User: Which surface of the target does this binder cover? The target is a histidine kinase from Verrucomicrobiota, or possibly one domain of it, and the binder is a 91-residue minibinder.
Target sequence: MNRHDTGTSLGLHRPAVEKSPREGIIPDLMTHRVLLVDDETDITELLAYNFRDAGYDVLTAADGMAAVSTAQRWLPEAIVLDLNLPGLDGFAVCEMLRVLPSTRDIPILMLTAFATDQSRRVGLQLGASAYLTKPFSPRDVVVRVTELVSHGKGDADVPA
Starting binder: MSEEEKELIKAFKKILDSIFNQVNYELERLEEKAKKTDDEDFIRRYESSKKKAKKYAKKYKELMEAEDAEELKEKMQKLLKPIVELYLENE

Computed backbone of the complex, before any changes:
Amino acid sequence: MNRHDTGTSLGLHRPAVEKSPREGIIPDLMTHRVLLVDDETDITELLAYNFRDAGYDVLTAADGMAAVSTAQRWLPEAIVLDLNLPGLDGFAVCEMLRVLPSTRDIPILMLTAFATDQSRRVGLQLGASAYLTKPFSPRDVVVRVTELVSHGKGDADVPA
Amino acid sequence: MSEEEKELIKAFKKILDSIFNQVNYELERLEEKAKKTDDEDFIRRYESSKKKAKKYAKKYKELMEAEDAEELKEKMQKLLKPIVELYLENE
């Protein structure tokens, strides 16, 4: 990939002996990082495929402690978090991420089989950024995460 | 107390129970590792973590008796930070 172009910036111009601007280097793409947390491998594989197709870098975690540890080390720009995790449930994961300074501002999209008014209120009080119910469209998950990443940086108000 | 507040308390206590069970699970795993090693630094860290977990278990039991959702949330958050730090130390 070549960042140089025949119409180079000031001070970088080469003499006329240069032959070609082959250098049509593709512009940088910012790769956003997303962490997918679900103990069901079929779900994480489906979501990972769709997020990677949308240009994301993706890691997965199959349990709650792996999710907290991975988020702390990798600092994803968003987390997709299933509520029904073995052991440490998704609400506990959400709260643990919110008490750590390094991860407390990362937007969290919760996935749930049922979105009762109560479970939604609890998640929002624990700092979840949004909810989607199962069954979900993988495209909708990618769209919602992309919205959260676009709005969550530097904005303390997060839409429900 | 309102029905909404009762449900919030129930939800927060379920979260605490989940975290406490995970603490116990991790301590059992670390204990098995401590029995198999001659690494004195690991054994020392495990014993320190075990003492901290006993303190947190006592606070957890006090929180399970809470009848006010706001009080429970505040105390839960104060308890969780050192618990999370303990987990990350013993990863």
């Amino acid at each position: 990939m070549n960042r140089h172009d025949t119409g180079t910036s000031l001070g970088l111009h080469r003499p006329a002996v240069e032959k070609s601007p082959r250098e049509g280097i593709i512009p940088d793409l910012m790769t956003h990082r997303v962490l997918l947390v679900d103990d069901e491998t079929d779900i994480t594989e489906l979501l990972a495929y769709n997020f990677r197709d949308a240009g994301y870098d993706v890691l997965t975690a199959a349990d709650g402690m792996a999710a907290v540890s991975t988020a702390q080390r990798w600092l994803p720009e968003a987390i997709v978090l299933d509520l029904n995790l073995p052991g440490l449930d998704g609400f506990a994961v959400c709260e643990m991420l919110r008490v750590l300074p390094s991860t407390r501002d990362i937007p969290i999209l919760m996935l749930t089989a049922f979105a009762t008014d109560q479970s939604r209120r609890v998640g929002l009080q624990l700092g979840a950024s949004a909810y989607l119910t199962k069954p979900f469209s993988p495209r909708d998950v990618v769209v919602r995460v992309t919205e959260l990443v676009s709005h969550g940086k530097g904005d303390a108000d997060v839409p429900a | 107390m309102s029905e909404e507040e009762k449900e919030l308390i129930k939800a927060f206590k379920k979260i605490l129970d989940s975290i406490f069970n995970q603490v116990n699970y991790e301590l059992e795993r670390l204990e098995e590792k401590a029995k198999k090693t001659d690494d004195e630094d690991f054994i020392r860290r495990y014993e320190s973590s075990k003492k901290k977990a006993k303190k947190y278990a006592k606070k957890y039991k006090e929180l399970m008796e809470a009848e006010d959702a706001e009080e429970l949330k505040e105390k839960m958050q104060k308890l969780l930070k050192p618990i999370v730090e303990l987990y990350l130390e013993n990863e």

Advisor: It covers a largely greasy surface built from several target helices and the loops beside them. Met65, Ser69 and Gln72 lie on one side; Phe91, Ala92, Glu95, Met96 and Val99 run through the middle; Val122, Gln125 and Leu126 lie on the other side, near the charged Arg121. Loop residues Gly87 to Asp89 and Leu100 to Pro101 complete it. The binder lays two helices, its first and third, across this surface. Everything here, structures and binding outcomes alike, is computed by models; none of it has been measured at the bench.

User: Trial 1 is I15V, in the middle of the binder's first helix. What does the shorter side chain do?

Advisor: It scores above the starting design, so I15V is carried forward. Binder Ile15 sits against the target's Phe91, Ala92 and Leu126. Val15 keeps Phe91 and Ala92 and touches Glu95 instead of Leu126, while binder Val84 gains Val99. Perhaps a slightly smaller greasy side chain simply fits better here.

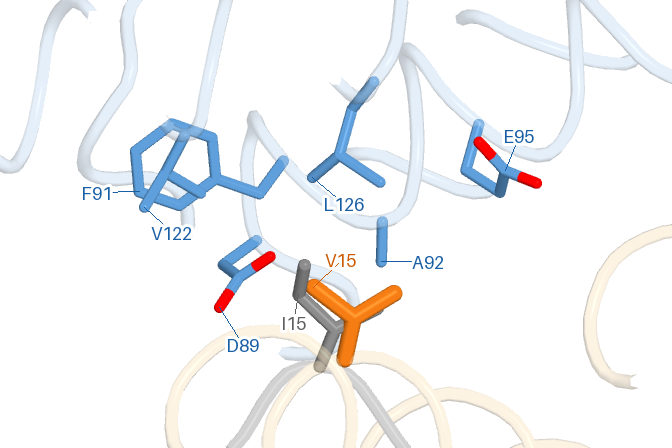
I15V in close-up, with the old side chain gray, the new one orange, and the target's Asp89, Phe91, Ala92, Glu95, Val122 and Leu126 blue. These views use one predicted model apiece and draw its polar contacts as dashes; the discussion ignores those that don't recur across predictions.

User: Trial 2 puts S18N on that working design, one helical turn further along. Does a larger polar side chain help?

Advisor: Yes, predicted affinity rises, and S18N joins the working design. Ser18 makes only marginal contact with the target's Gly87, Leu88, Asp89 and Ala92. The Asn18 side chain hydrogen-bonds to the backbone of Gly87 and Asp89 and rests against Leu88 and Ala92. The likely reason is reach: asparagine is longer than serine and still polar, which suits exposed loop backbone.

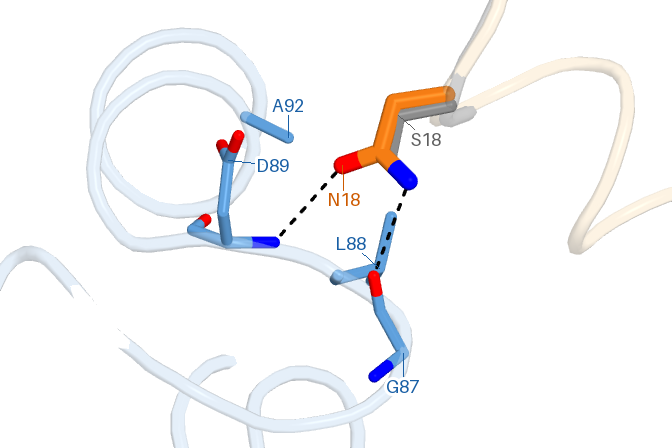
S18N in close-up, beside the target's Gly87, Leu88, Asp89 and Ala92.

User: Trial 3 is K81R, on the third helix. One positive charge replaces another, so what changes?

Advisor: Very little: the mutation is predicted to be neutral, and the working design stays as it is. Lys81 lies along the target's Val99 and Pro101, and Arg81 does the same. It also brings its charge close to the target's Arg104, a like-charge pairing that offers no obvious gain.

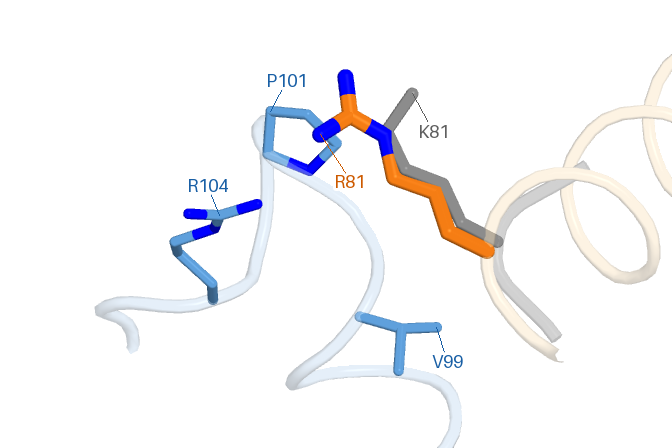
K81R in close-up, beside the target's Val99, Pro101 and Arg104.

User: Trial 4 is F12V, on the first helix. Can valine stand in for phenylalanine?

Advisor: Not by these predictions: it is strongly deleterious and is not kept. Phe12 covers the target's Gln125 and Leu126. With Val12 the model no longer settles on a trustworthy complex, so there are no new contacts to read. Valine is much smaller, and probably too short to cover that patch.

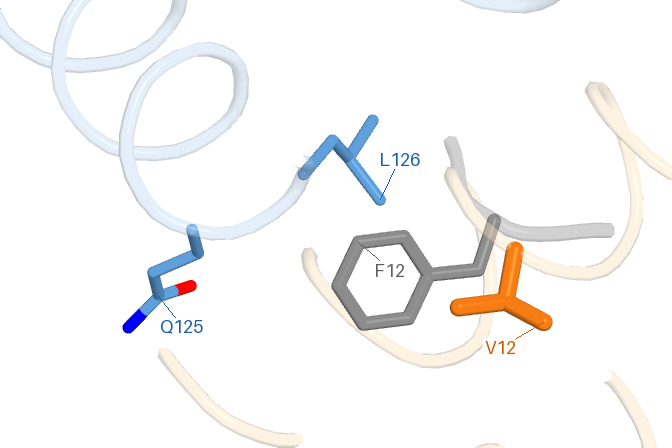
F12V in close-up, beside the target's Gln125 and Leu126.

User: Trial 5 combines E4Q + V84I: one removes a charge near the start of helix 1, the other enlarges a greasy residue on helix 3.

Advisor: The pair is far inferior by the score, and neither mutation is kept. Glu4 forms a salt bridge with the target's Arg121; Gln4, being uncharged, cannot, and hardly meets it. Ile84 keeps the contacts of Val84 with Met96, Val99 and Leu100. Elsewhere, binder Lys73 loses Leu126, Leu80 loses Val99 and Leu88 loses Ser69. The lost charge pair is a plausible contributor, but the trial cannot separate the two mutations.

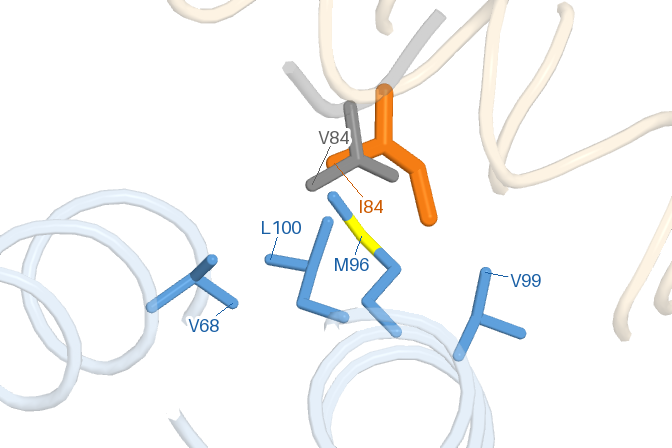
V84I in close-up, beside the target's Val68, Met96, Val99 and Leu100.

User: Trial 6 is V15I + N18F, which restores the original isoleucine at 15 and puts an aromatic ring at 18.

Advisor: The modelled interaction gets weaker, so Val15 and Asn18 remain. Ile15 touches the target's Ala92, Glu95 and Met96, giving up Phe91. Phe18 leans on Met65 and Leu88 but loses the hydrogen bonds to the backbone of Gly87 and Asp89, which a purely greasy ring cannot make. Neighboring contacts shift too, some gained and some lost, and the share of each mutation is unknown.

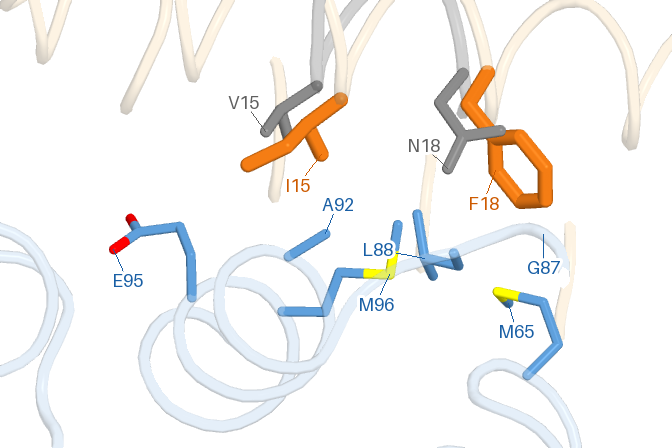
V15I + N18F in close-up, with the old binder laid onto the new pose, beside the target's Met65, Gly87, Leu88, Ala92, Glu95 and Met96.

User: Trial 7 is A11S, a small change on the first helix. Is an added hydroxyl useful there?

Advisor: It scores below the working design and is dropped. Ala11 sits against the target's Val122. Ser11 keeps that contact and even gains a hydrogen bond to Gln118, so the contact list alone would not predict a loss. One possible reason is that a polar hydroxyl is poorly suited to a place beside greasy Val122.

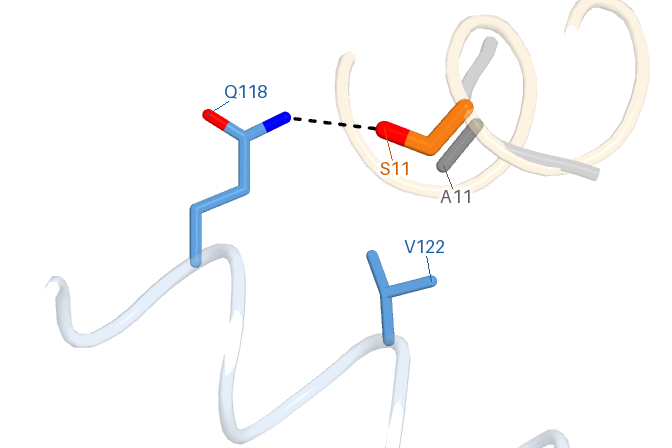
A11S in close-up, beside the target's Gln118 and Val122.

User: Trial 8 is V84A + Y87L, both on helix 3: one side chain shrinks, and the other trades an aromatic ring for a branched greasy chain.

Advisor: Together they are far superior by the score, and both enter the working design. Ala84 keeps only Leu100 of the target, giving up Met96 and Val99. Tyr87 has just a marginal contact with Met65, whereas Leu87 sits against both Met65 and Met96. Binder Asn18 loses its contact with Leu88. Leucine's fully nonpolar side chain may suit the two methionines, though the pair was not tested apart.

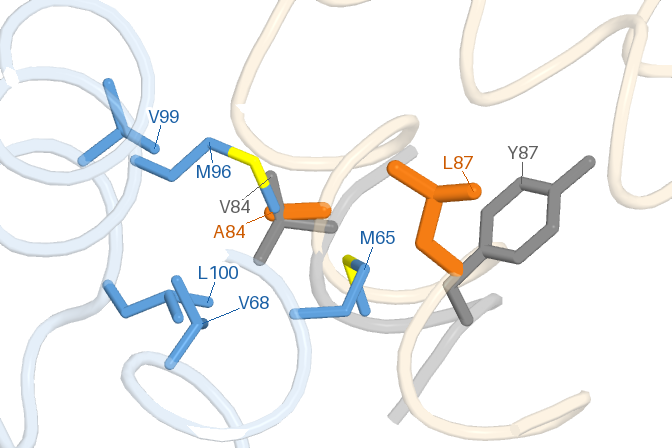
V84A + Y87L in close-up, beside the target's Met65, Val68, Met96, Val99 and Leu100.

User: Trial 9 is Q77I + E85Q, again on helix 3. One polar residue becomes greasy and one charge disappears.

Advisor: Predicted affinity falls, and the working design is unchanged. Residue 77 meets the target's Val99 before and after, and residue 85 has only a marginal contact with Leu100 either way. The contacts therefore do not explain the loss, nor do they say which mutation causes it.

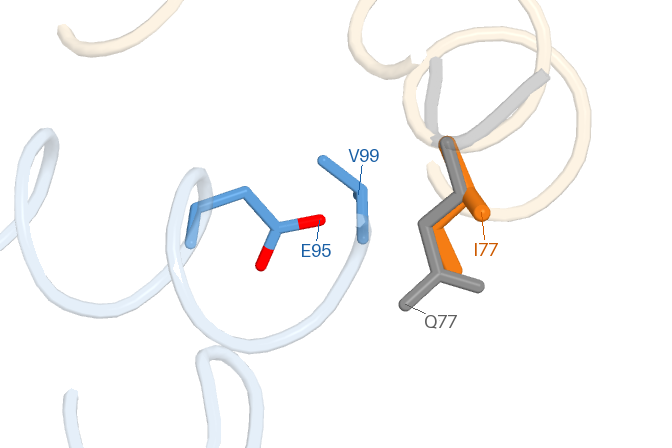
Q77I in close-up, beside the target's Glu95 and Val99.

User: Trial 10 returns to position 12 with F12R. What happens when the ring gives way to a long, charged chain?

Advisor: The outcome is level with the working design, which keeps Phe12. Arg12 still reaches the target's Leu126, forms a salt bridge with Glu95, and its side chain hydrogen-bonds to the backbone of Gln125. Against that, binder Ala11 loses Val122, Lys73 loses its hydrogen bond to the Gln125 backbone, and Leu88 loses Leu100. Arginine's length and charge may offset the missing ring.

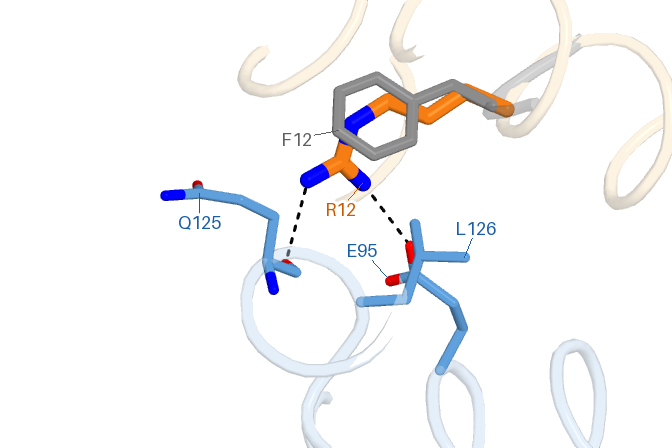
F12R in close-up, beside the target's Glu95, Gln125 and Leu126.

User: Trial 11 is K81L. Does a greasy side chain do better than lysine beside Val99?

Advisor: It makes no real difference to the score, so Lys81 stays. Leu81 keeps the target's Val99 and exchanges Pro101 for Leu100. One greasy neighbor replaces another, which fits a neutral result.

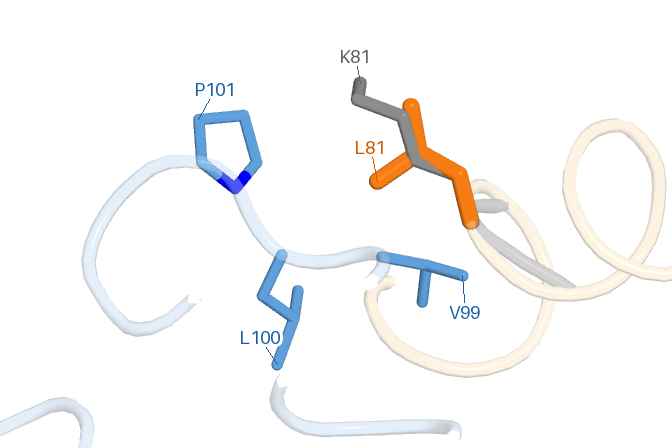
K81L in close-up, beside the target's Val99, Leu100 and Pro101.

User: Trial 12 is Q22Y, toward the far end of the first helix. What does a bulky ring add?

Advisor: More contact, but no clear predicted benefit, and Gln22 is retained. Gln22 touches the target's Met65 and Leu88; Tyr22 keeps both and adds Gly87, while the binder's own Leu88 gains Met65. The extra contacts do not translate into a better score.

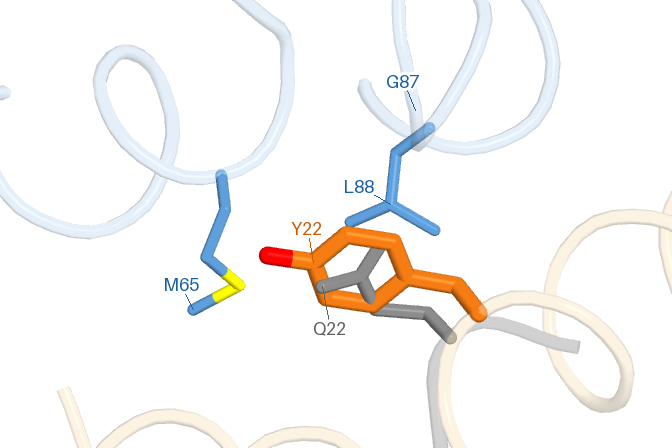
Q22Y in close-up, beside the target's Met65, Gly87 and Leu88.

User: Trial 13 is Q22Y + E91A, so the same tyrosine now comes with a trimmed side chain at the binder's last residue.

Advisor: This pair is also predicted to be neutral, and neither mutation is adopted. Tyr22 makes the same contacts as when alone. Glu91 hydrogen-bonds to the target's Ser69, and Ala91, too short and nonpolar to do so, only grazes it. That hydrogen bond seems to contribute little here.

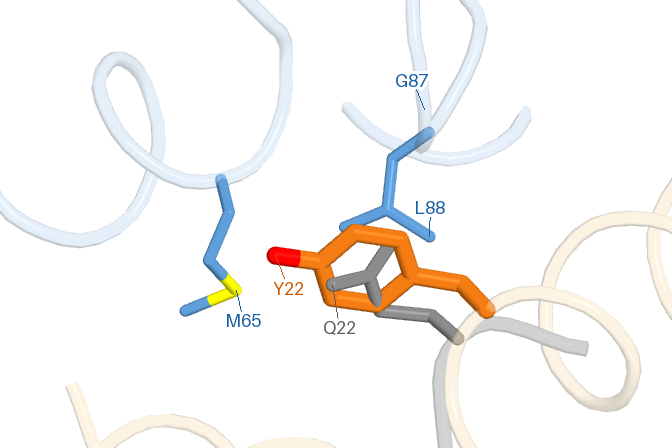
Q22Y in close-up, as modelled in the pair, beside the target's Met65, Gly87 and Leu88.

User: Trial 14 is E91K, reversing the charge at that last residue.

Advisor: The score barely moves, and Glu91 stays. Lys91 gives up the hydrogen bond to the target's Ser69 but lies against Ser69 and Met65. This terminal position appears tolerant of quite different side chains.

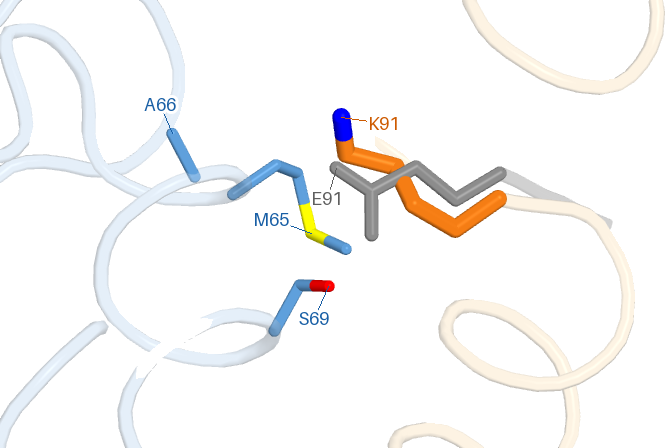
E91K in close-up, beside the target's Met65, Ala66 and Ser69.

User: Trial 15 is E7R, another charge reversal, near the start of helix 1.

Advisor: It, too, is neutral by prediction, and Glu7 is kept. Both Glu7 and Arg7 rest against the target's Gln118. Since glutamine carries no charge, the sign of the binder's charge may matter little there.

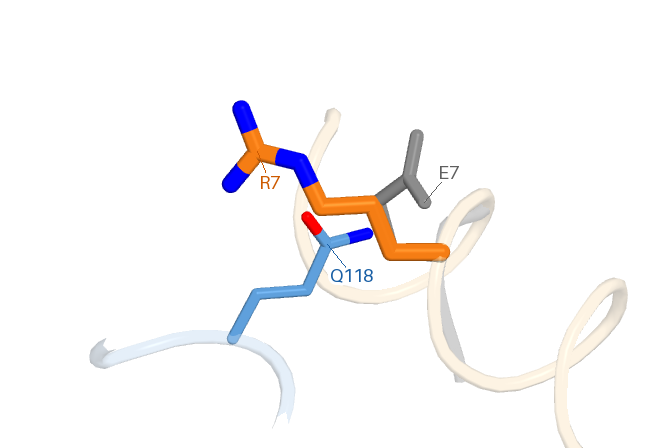
E7R in close-up, beside the target's Gln118.

User: Trial 16 is L87F + L88V, neighbors on helix 3. One side chain grows and the other shrinks.

Advisor: The double mutant is inferior by the score, so both leucines remain. Phe87 keeps the target's Met65 and Met96. Leu88 reaches Val68, Ser69, Gln72 and Leu100, but Val88 holds only Gln72. Binder Ala84 gains Met96. The shorter chain at 88 may well cost contact, though the pair leaves the blame shared.

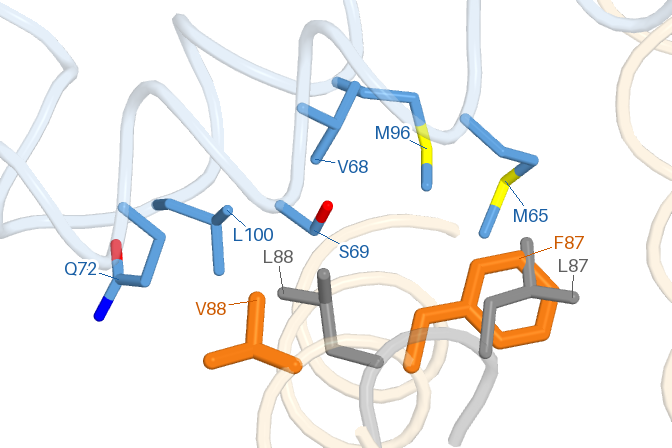
L87F + L88V in close-up, beside the target's Met65, Val68, Ser69, Gln72, Met96 and Leu100.

User: Trial 17 tests position 88 alone with L88N. Can a polar side chain of similar size hold the site?

Advisor: No, the modelled interaction becomes far weaker, and Leu88 stays. Asn88 has only a slight contact with the target's Gln72, losing Val68, Ser69 and Leu100. A polar amide is probably a poor partner for the greasy part of this pocket.

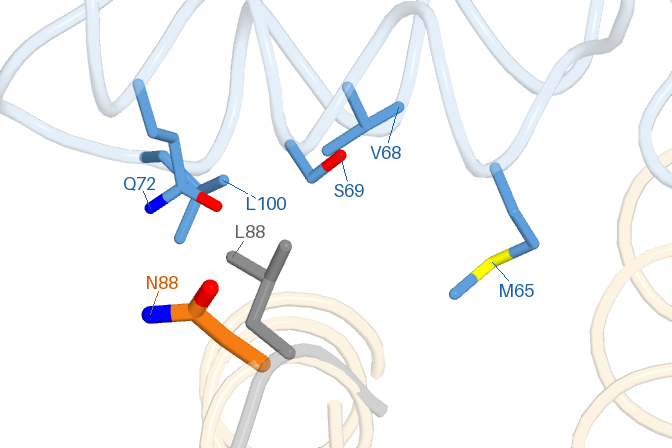
L88N in close-up, beside the target's Met65, Val68, Ser69, Gln72 and Leu100.

User: Trial 18 is L8M, on the first helix, one greasy side chain for another.

Advisor: It ranks level with the working design, and Leu8 is not replaced. Leu8 sits against the target's Val122 and Gln125; Met8 keeps both and adds Arg121. The two side chains are similar in size and greasiness, in line with the unchanged score.

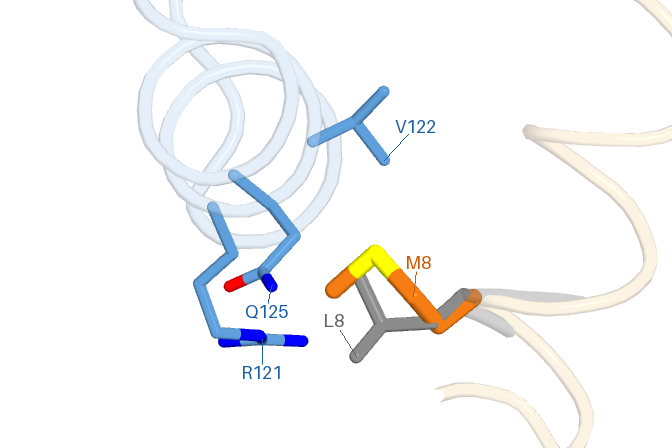
L8M in close-up, beside the target's Arg121, Val122 and Gln125.

User: Which design comes out on top, then?

Advisor: The best is the working design from trial 8, which carries I15V + S18N + V84A + Y87L and is predicted to be far superior to the start.
Final binder: MSEEEKELIKAFKKVLDNIFNQVNYELERLEEKAKKTDDEDFIRRYESSKKKAKKYAKKYKELMEAEDAEELKEKMQKLLKPIAELLLENE

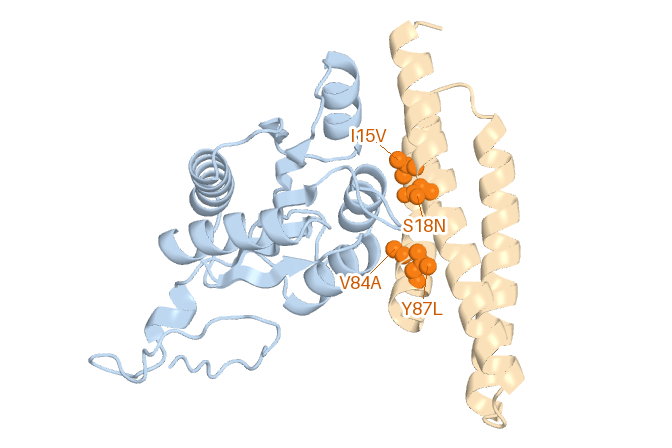
The whole final complex, with the target pale blue, the binder pale orange, and the side chains that differ from the start shown as orange spheres.

User: What does this target want from a binder?

Advisor: The predictions favor two helices with greasy side chains facing the target's central surface, and polar groups where its loops and charges call for them. On helix 3, Leu88 is the clearest anchor: asparagine there is heavily penalized. Leu87 beside the target's Met65 and Met96, with a small Ala84, is favored as a pair, but their separate shares are unknown.

On helix 1, position 12 needs reach over the target's Leu126: phenylalanine and arginine score alike, while valine fails badly. Valine suits position 15, alanine is preferred to serine at 11, and asparagine at 18 can bond to the loop backbone. Keeping Glu4 opposite the target's Arg121 looks prudent, though its loss was tested only alongside another mutation.

Positions 7, 8, 22, 81 and 91 tolerate the changes tried, so they offer freedom more than gain. Best avoided are short side chains at 12, polar ones at 88, and the assumption that an extra contact or hydrogen bond must raise predicted affinity: Ser11 and Tyr22 both gain contacts without scoring higher.